# Side-chain swaps in a minibinder against a bacterial effector binding domain

The surface covered by the binder combined helices, strands and loops, with aromatic and aliphatic side chains lying among charged ones. It belonged to the effector binding domain of a bacterial transcription activator from unclassified Actinomycetota. The 73-residue binder met it mainly through its third helix. All structures and binding changes described here were computed, not measured.

Target sequence: MDYEITEKEIVAQVALVHRTPVTVQTIGERLGAAFGVLTRFGAESGAQWAGPPFVLYPEVCEGEFEVAVCMPVAPGARAGDAVTVEEVPGGVAASTVHVGPYHEIGPAYAALQRWMADNGRRPAGGMREVYLNDPDSVPPEALRTEIDWPVE

Starting design, the first lead: NEDYEEFKEEMKEMIELIKDRMEERGIKDEKIEKMLKEISEVLENTDFSNDPILFHNLRTLVQILLIRLLRKR

Folding the sequences together gives this model.
């Protein structure tokens, strides 16, 4: 339960992006498929990965809403039918890293919430989860998930 | 073998907190209410030991909503 919250400037990144509509019922399947689309397209197109993948959630997540799955790439990547090349904007965010199984991430969000309240900051737009290592490469207790929440 | 029943109960408690805060603040939003009902139904009907990623995705949505409701005092 010891989460260090830092305010950091997120650097704008060029990424391969797949956007997909989701609902409560479809989010798991759609996010999984989106990662598959991106990894397959990147391999086929010779993309050079330049950072961990992340998911962008919009400011309003209700009903049917769009999420973006992003995989940072070196310059020169090309788009495809389901994949765009976008410069994903950065900005000032409250940030923390959860170490452990995904289902134990709740206290990280609670710490961010408390930090925002204590510092008079408000969420400013959508947030992102950055998957710093691959669940297929480490045991669950070694997973690292970054949460970046823009603030104003 | 992880015990998702405790984590399900935690998420149900967060959902009730969201409902209580909406009522206290006079927020009436049909889309939010529908979303919370849908999440509750998935929690009741899913064996998350077979789909821990889905549990995580749903928790992220609940956390986003809860933090959004902290705005405005």
């Amino acid at each position: 339960m010891d989460y260090e919250i830092t305010e950091k400037e997120i650097v704008a990144q060029v990424a391969l992006v797949h956007r997909t509509p989701v609902t409560v019922q479809t989010i798991g399947e759609r996010l999984g498929a989106a990662f598959g689309v991106l990894t397959r397209f990147g391999a086929e197109s010779g993309a050079q990965w330049a950072g961990p993948p992340f998911v962008l959630y919009p400011e309003v997540c209700e009903g049917e809403f769009e999420v973006a799955v992003c995989m940072p790439v070196a310059p020169g990547a090309r788009a495809g039918d389901a994949v765009t090349v976008e410069e994903v904007p950065g900005g000032v965010a409250a940030s923390t890293v959860h170490v452990g199984p995904y289902h134990e991430i709740g206290p990280a969000y609670a710490a961010l919430q408390r930090w925002m309240a204590d510092n008079g900051r408000r969420p400013a737009g959508g947030m992102r989860e950055v998957y710093l290592n691959d669940p297929d490469s480490v045991p669950p207790e070694a997973l690292r998930t970054e949460i970046d929440w823009p603030v104003e | 073998n992880e015990d998702y029943e405790e984590f399900k109960e935690e998420m149900k408690e967060m959902i009730e907190l969201i409902k209580d805060r909406m009522e206290e603040r006079g927020i009436k939003d049909e889309k939010i209410e529908k979303m919370l009902k849908e999440i509750s139904e998935v929690l009741e009907n899913t064996d998350f030991s077979n789909d821990p990623i889905l549990f995580h995705n749903l928790r992220t949505l609940v956390q986003i909503l809860l933090i959004r409701l902290l705005r405005k005092r």

## M35A/I64L

Once M35A/I64L was introduced, the predicted interaction weakened sharply. Binder Met35, in the second helix, had rested against target Glu62, and Ile64, in the third, against target Tyr57, Cys61, Met127 and Trp149. The mutant could not be placed reliably. Either shortening the methionine or moving the isoleucine's branch may have spoiled the fit.

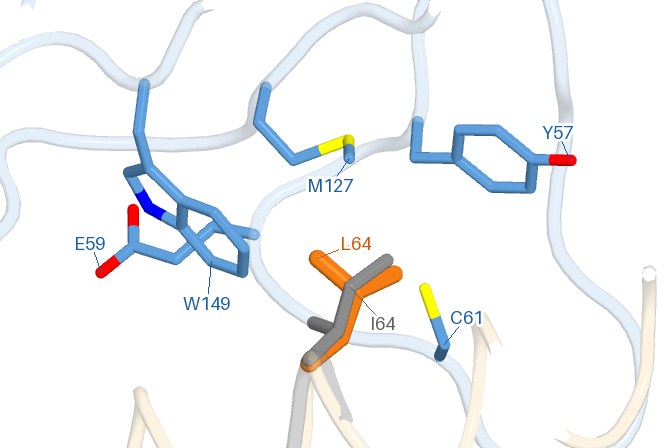
I64L beside target Tyr57, Cys61, Met127 and Trp149, with the old side chain gray, the new one orange and target residues blue. Here and below, any dashes link polar atoms that lie close in one sampled model; the text follows the consensus of the predictions, so the two can differ.

## Y4W/R71E

As I read the prediction, Y4W/R71E was a gain for binding. In the first helix, Trp4 kept the tyrosine's contact with target His103 but not its hydrogen bond. Near the binder's C-terminus, Arg71 had sat close to the like-charged target Arg122, whereas Glu71 lay against both Arg122 and Pro123. Relief of repulsion was a plausible cause, although neither swap was tested alone. This mutant became the current lead.

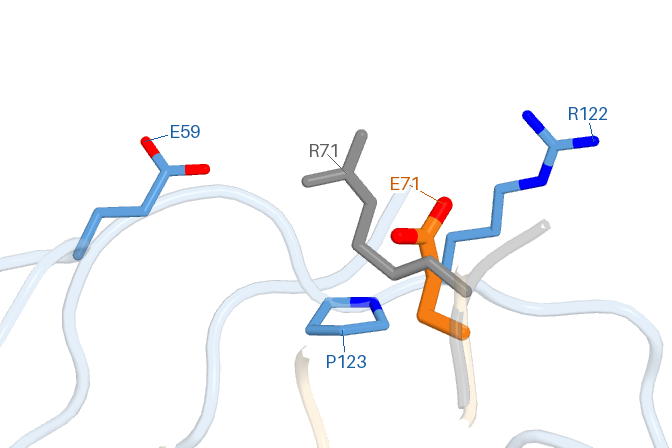
R71E near target Arg122 and Pro123.

## V42K/T60I

As far as binding the target went, V42K/T60I was predicted to be highly detrimental. Binder Val42 had only grazed target Val24, while Thr60 had touched target Tyr57 and hydrogen-bonded to Glu129. No dependable complex emerged. Isoleucine lacks the hydroxyl that could satisfy that carboxylate, though the new lysine may also have been responsible.

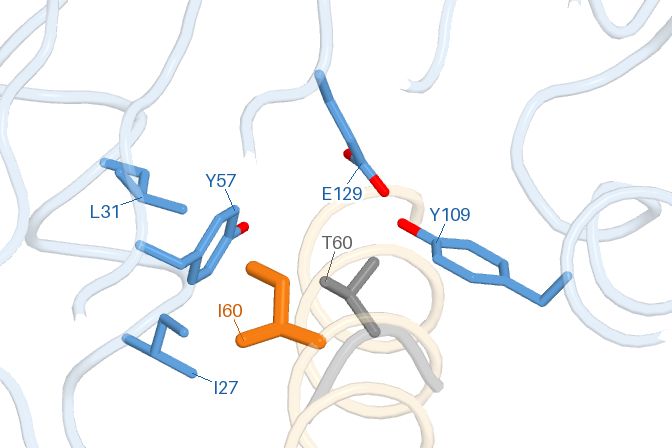
T60I overlaid on the earlier design's pose, near target Tyr57 and Glu129.

## R68Q

The R68Q form was predicted to grip the target about as tightly as the current lead, which was retained. Binder Arg68 had formed a salt bridge with target Glu62 in the starting design, but by now merely brushed target Glu59. Glutamine did the same, suggesting that the charge added little.

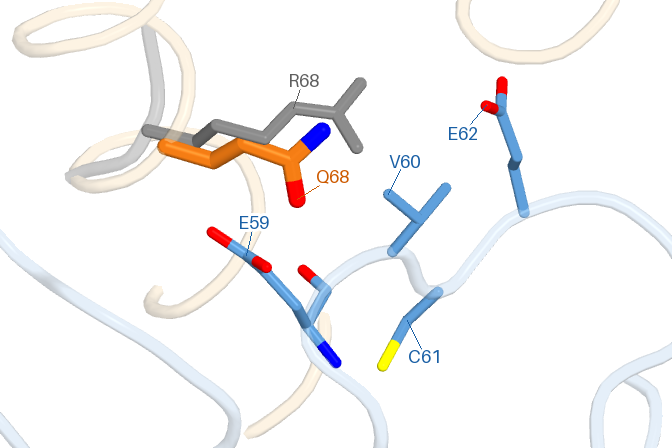
R68Q near target Glu59 and Glu62.

## F55Y/H56W

With F55Y/H56W in place, the modelled interaction weakened greatly. Binder His56 had touched target Tyr102 and Ile105 and hydrogen-bonded to Glu129 and the Tyr102 backbone. Tryptophan kept only the Tyr102 contact, perhaps being too bulky for this polar site. Tyr55 also lost the phenylalanine's hold on target His103, so the cost may have been shared.

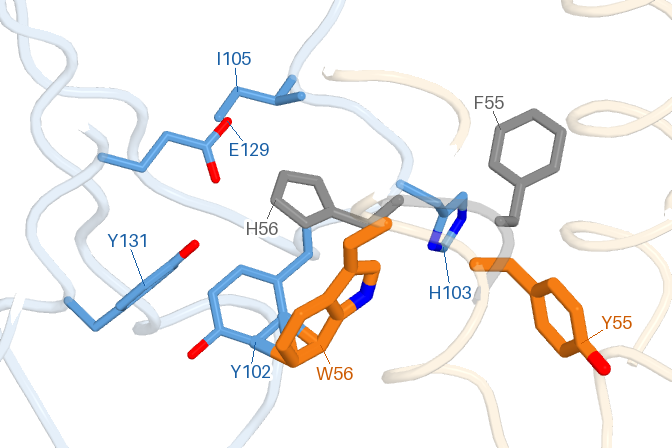
F55Y/H56W near target Tyr102, His103, Ile105 and Glu129.

## I53L/L54Y

I took I53L/L54Y to be a large predicted loss for binding. Both binder positions had been marginal. Leu53 now met target Tyr102, and Tyr54 lay on target Ile27 and Gly28, hydrogen-bonding to the Val24 backbone. However, binder Trp4 and Phe55 left target His103, and Phe7 left Glu104. The new contacts may have tilted the binder away from that loop.

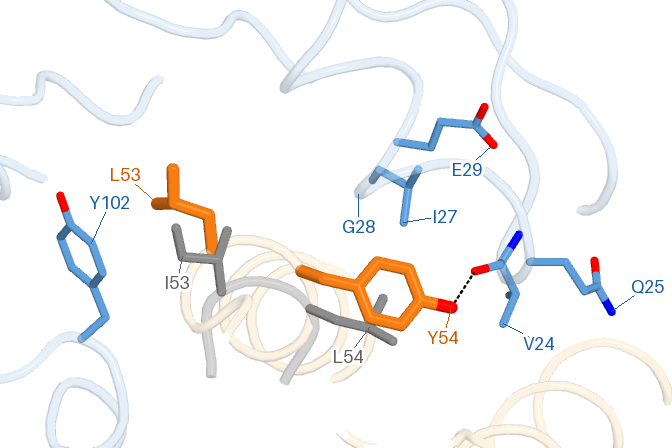
I53L/L54Y near target Val24, Ile27, Gly28 and Tyr102.

## Q63Y

For predicted binding, Q63Y was detrimental. Binder Gln63, in the third helix, had leaned on target Tyr109. Tyrosine kept that contact, reached target Gly106 and Ala110, and hydrogen-bonded to the Gly106 backbone. These additions did not explain the loss.

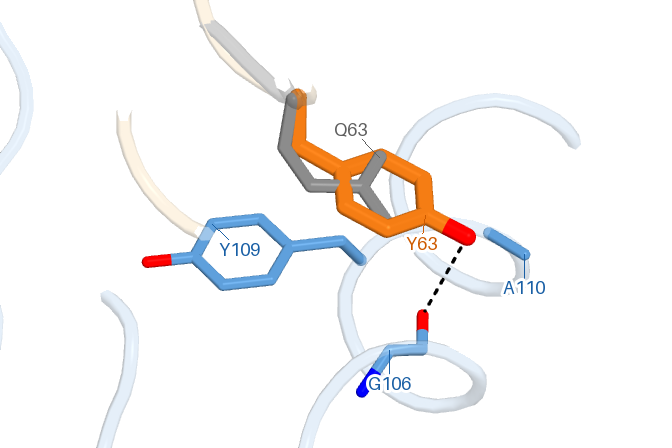
Q63Y beside target Gly106, Tyr109 and Ala110.

## E2V

The E2V form gripped the target more tightly in the model and became the current lead. Glu2, in the binder's N-terminal loop, had no lasting partner, whereas valine settled against target His103. Binder Ile53 regained target Tyr102, although His56 lost its bond to that residue's backbone. A nonpolar side chain probably suited the histidine ring, and removing an acid near target Glu104 may also have helped.

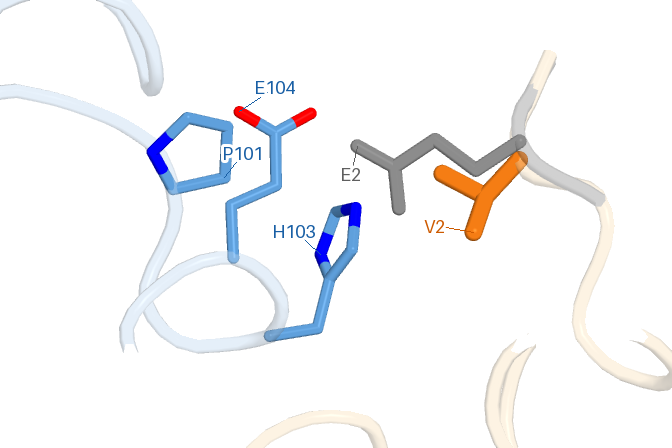
E2V near target Pro101, His103 and Glu104.

## K31R/Q63Y

After K31R/Q63Y was introduced, the computed interaction weakened. Arg31, in the binder's second helix, preserved the lysine's positive charge and contact with target Glu62. Tyr63 again added a bond to the target Gly106 backbone while touching Tyr109. Its earlier showing made tyrosine the likelier cause.

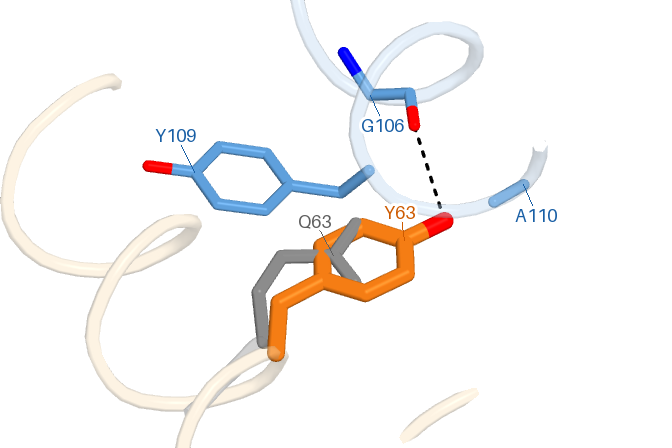
Q63Y, from K31R/Q63Y, beside target Gly106 and Tyr109.

## I27V/Q63Y

In my reading, I27V/Q63Y was a predicted loss for binding. Binder position 27, in a loop, made no persistent target contact as either isoleucine or valine. Tyr63 once more engaged target Gly106 and Tyr109, and trimming the loop residue did not offset its apparent cost.

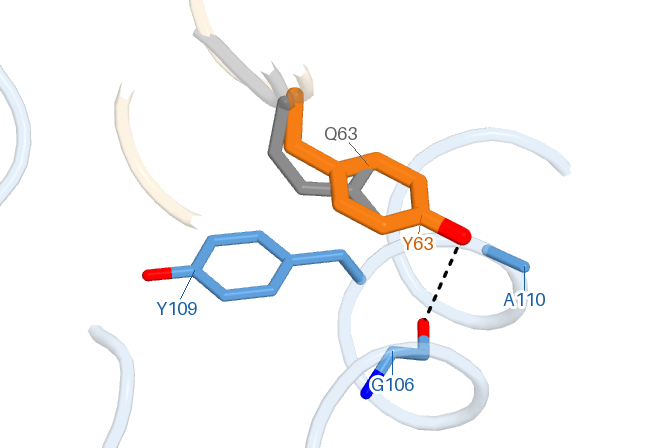
Q63Y, from I27V/Q63Y, beside target Gly106 and Tyr109.

## F55S/E71L

Where binding was concerned, F55S/E71L was computed to be detrimental. Binder Leu71 extended the glutamate's contact with target Pro123 to Gln113, Met116 and Ala117. Ser55, however, scarcely reached target His103, which the phenylalanine had covered, and binder contacts with nearby Tyr102, Glu104 and Ile105 lapsed. Losing the ring may have outweighed the new packing, though the loss of the acid could also have mattered.

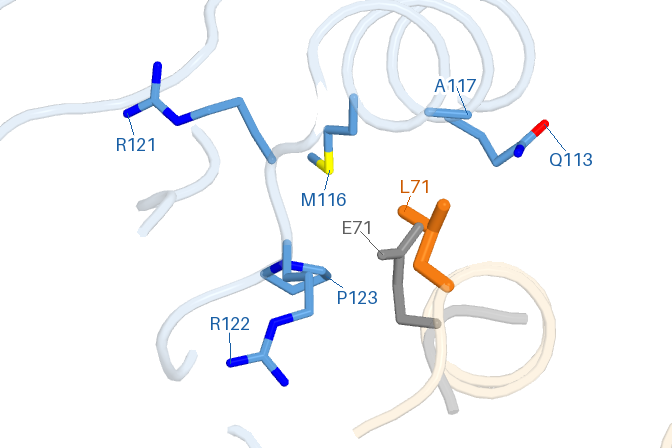
E71L among target Gln113, Met116, Ala117 and Pro123.

## V2H/F7N

The V2H/F7N form was expected to hold the target less tightly. Binder Val2 and Phe7 had both touched target His103, with Phe7 also reaching Glu104. His2 disengaged and Asn7 only skimmed His103. These polar replacements apparently stripped nonpolar cover from the loop, in unknown shares.

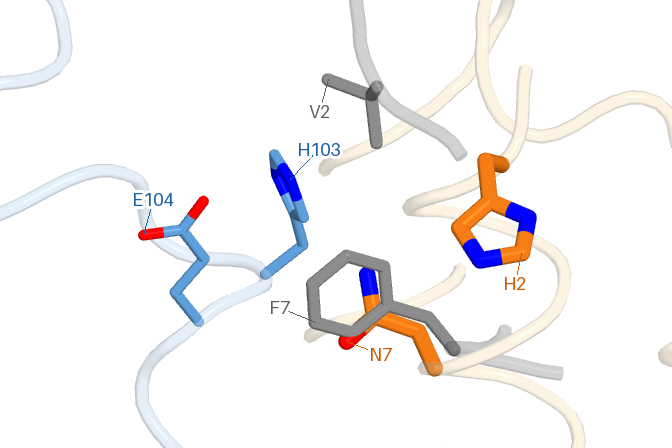
V2H/F7N near target His103 and Glu104.

## N57H/Q63Y

Once N57H/Q63Y was introduced, the predicted interaction became far weaker. Binder His57 kept the asparagine's contact with target Ile27 and added Leu31, while Tyr63 bonded to target Gly106 as before. The drop exceeded that of Q63Y alone, hinting that the histidine ring crowded the target helix.

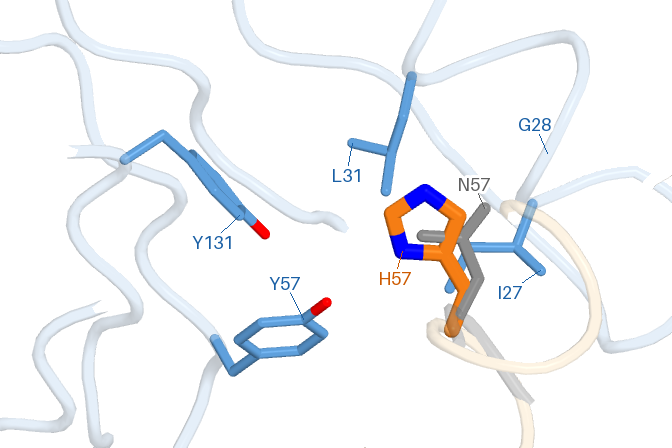
N57H near target Ile27 and Leu31.

## Q63Y with Val2 present

I read Q63Y, alone on the current lead, as a predicted loss for binding. Tyrosine again supplemented the glutamine's contact with target Tyr109 by bonding to the Gly106 backbone, and binder His56 recovered its bond to target Tyr102. The contacts left the result unexplained, although a rigid ring might have fitted less comfortably than flexible glutamine.

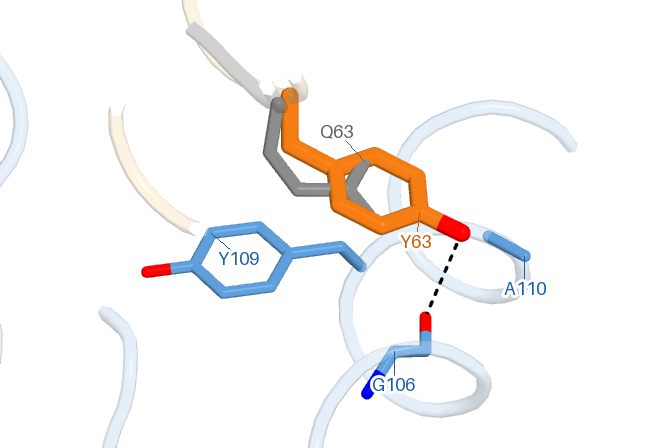
Q63Y beside target Gly106, Tyr109 and Ala110.

## N57D/L58F

As for binding the target, N57D/L58F was modelled as severely detrimental. Binder Asn57 had rested on target Ile27, with Leu58 just reaching Val24 and Ile27. The mutant's placement was too uncertain to assign contacts. Burying a charge beside a hydrophobic residue, or inserting a larger ring, could each have been costly.

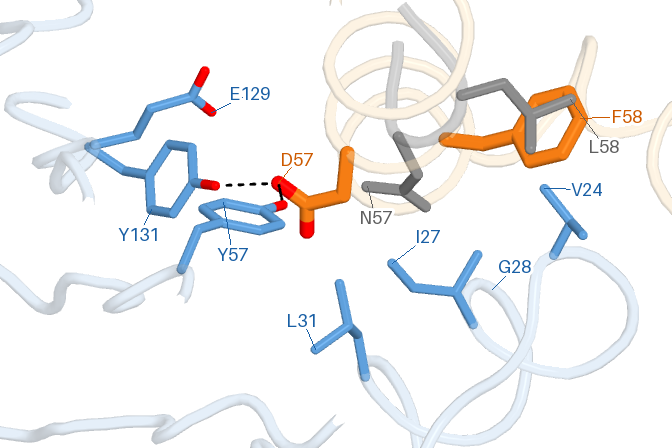
N57D/L58F near target Val24, Ile27 and Glu129.

## F7I/M35E

The F7I/M35E form was predicted to grip far less tightly. Binder Ile7 retained target His103 but lost the phenylalanine's reach to Glu104. Glu35 exchanged the methionine's contact with target Cys61 for Val24 and a bond to the Gly63 backbone. It also remained beside target Glu62, from which binder Lys31 withdrew. Repulsion between the acids was a plausible, unisolated cause.

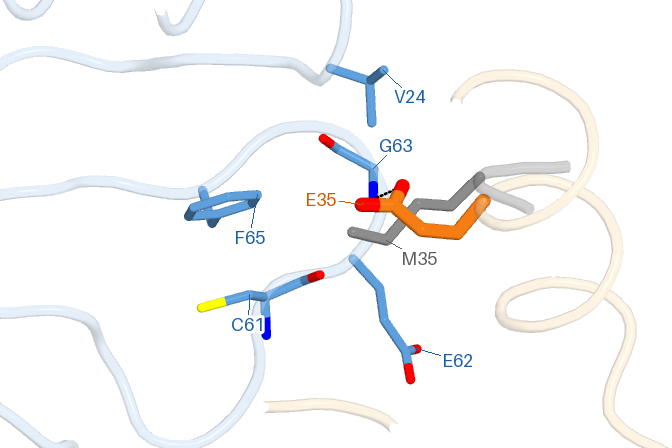
M35E near target Val24, Cys61, Glu62 and Gly63.

## V2I/I64V

With V2I/I64V introduced, the computed interaction weakened. Binder Ile2 touched target His103 as valine had. Val64 kept target Cys61, Met127 and Trp149 but no longer reached Tyr57, suggesting that the shorter side chain underfilled this hydrophobic site.

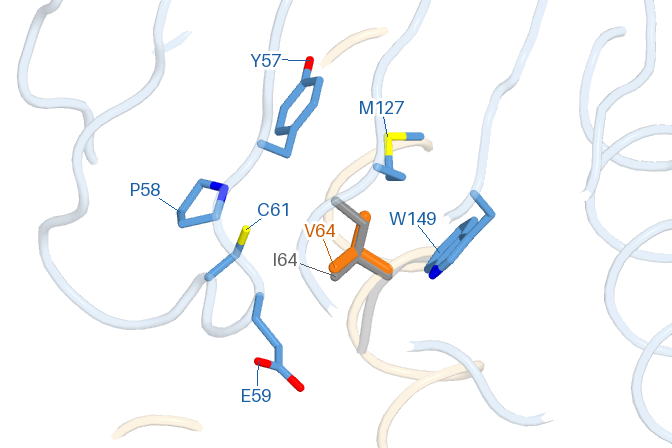
I64V among target Tyr57, Cys61, Met127 and Trp149.

## The resulting design

The best design overall carried E2V/Y4W/R71E. Its interface was confidently modelled, and it was predicted to bind better than the starting design.

Final sequence: NVDWEEFKEEMKEMIELIKDRMEERGIKDEKIEKMLKEISEVLENTDFSNDPILFHNLRTLVQILLIRLLEKR

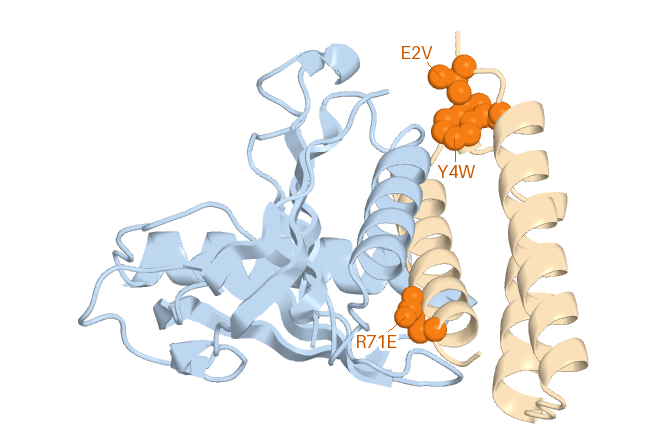
The whole final complex, with the target pale blue, the binder pale orange and side chains that differ from the start as orange spheres.

## What the predictions favored

The modelled interface rested on the binder's third helix. The predictions favored keeping hydrophobic Leu61 against target Ile27, Tyr57 and Phe65, Ile64 against Tyr57, Cys61, Met127 and Trp149, and Ile67 against Gln113 and Trp149, although binder positions 61 and 67 were never varied. They also favored the polar binder residues His56 and Thr60 as partners for target Glu129, with small, neutral Asn57 and Gln63 nearby.

At the edges, target His103 was best covered by nonpolar or aromatic binder side chains: Val2, Trp4, Phe7 and Phe55. Uncharged Met35 suited the region of target Glu62, and glutamate at binder position 71 appeared preferable to arginine near target Arg122. Position 68 accepted arginine or glutamine.

The predictions argued most consistently against tyrosine at binder position 63. On the less certain evidence of paired swaps, they also discouraged larger rings at 54 and 56 to 58, acids at 35 and 57, and polar replacements around target His103. Extra contacts alone were a poor guide to predicted binding.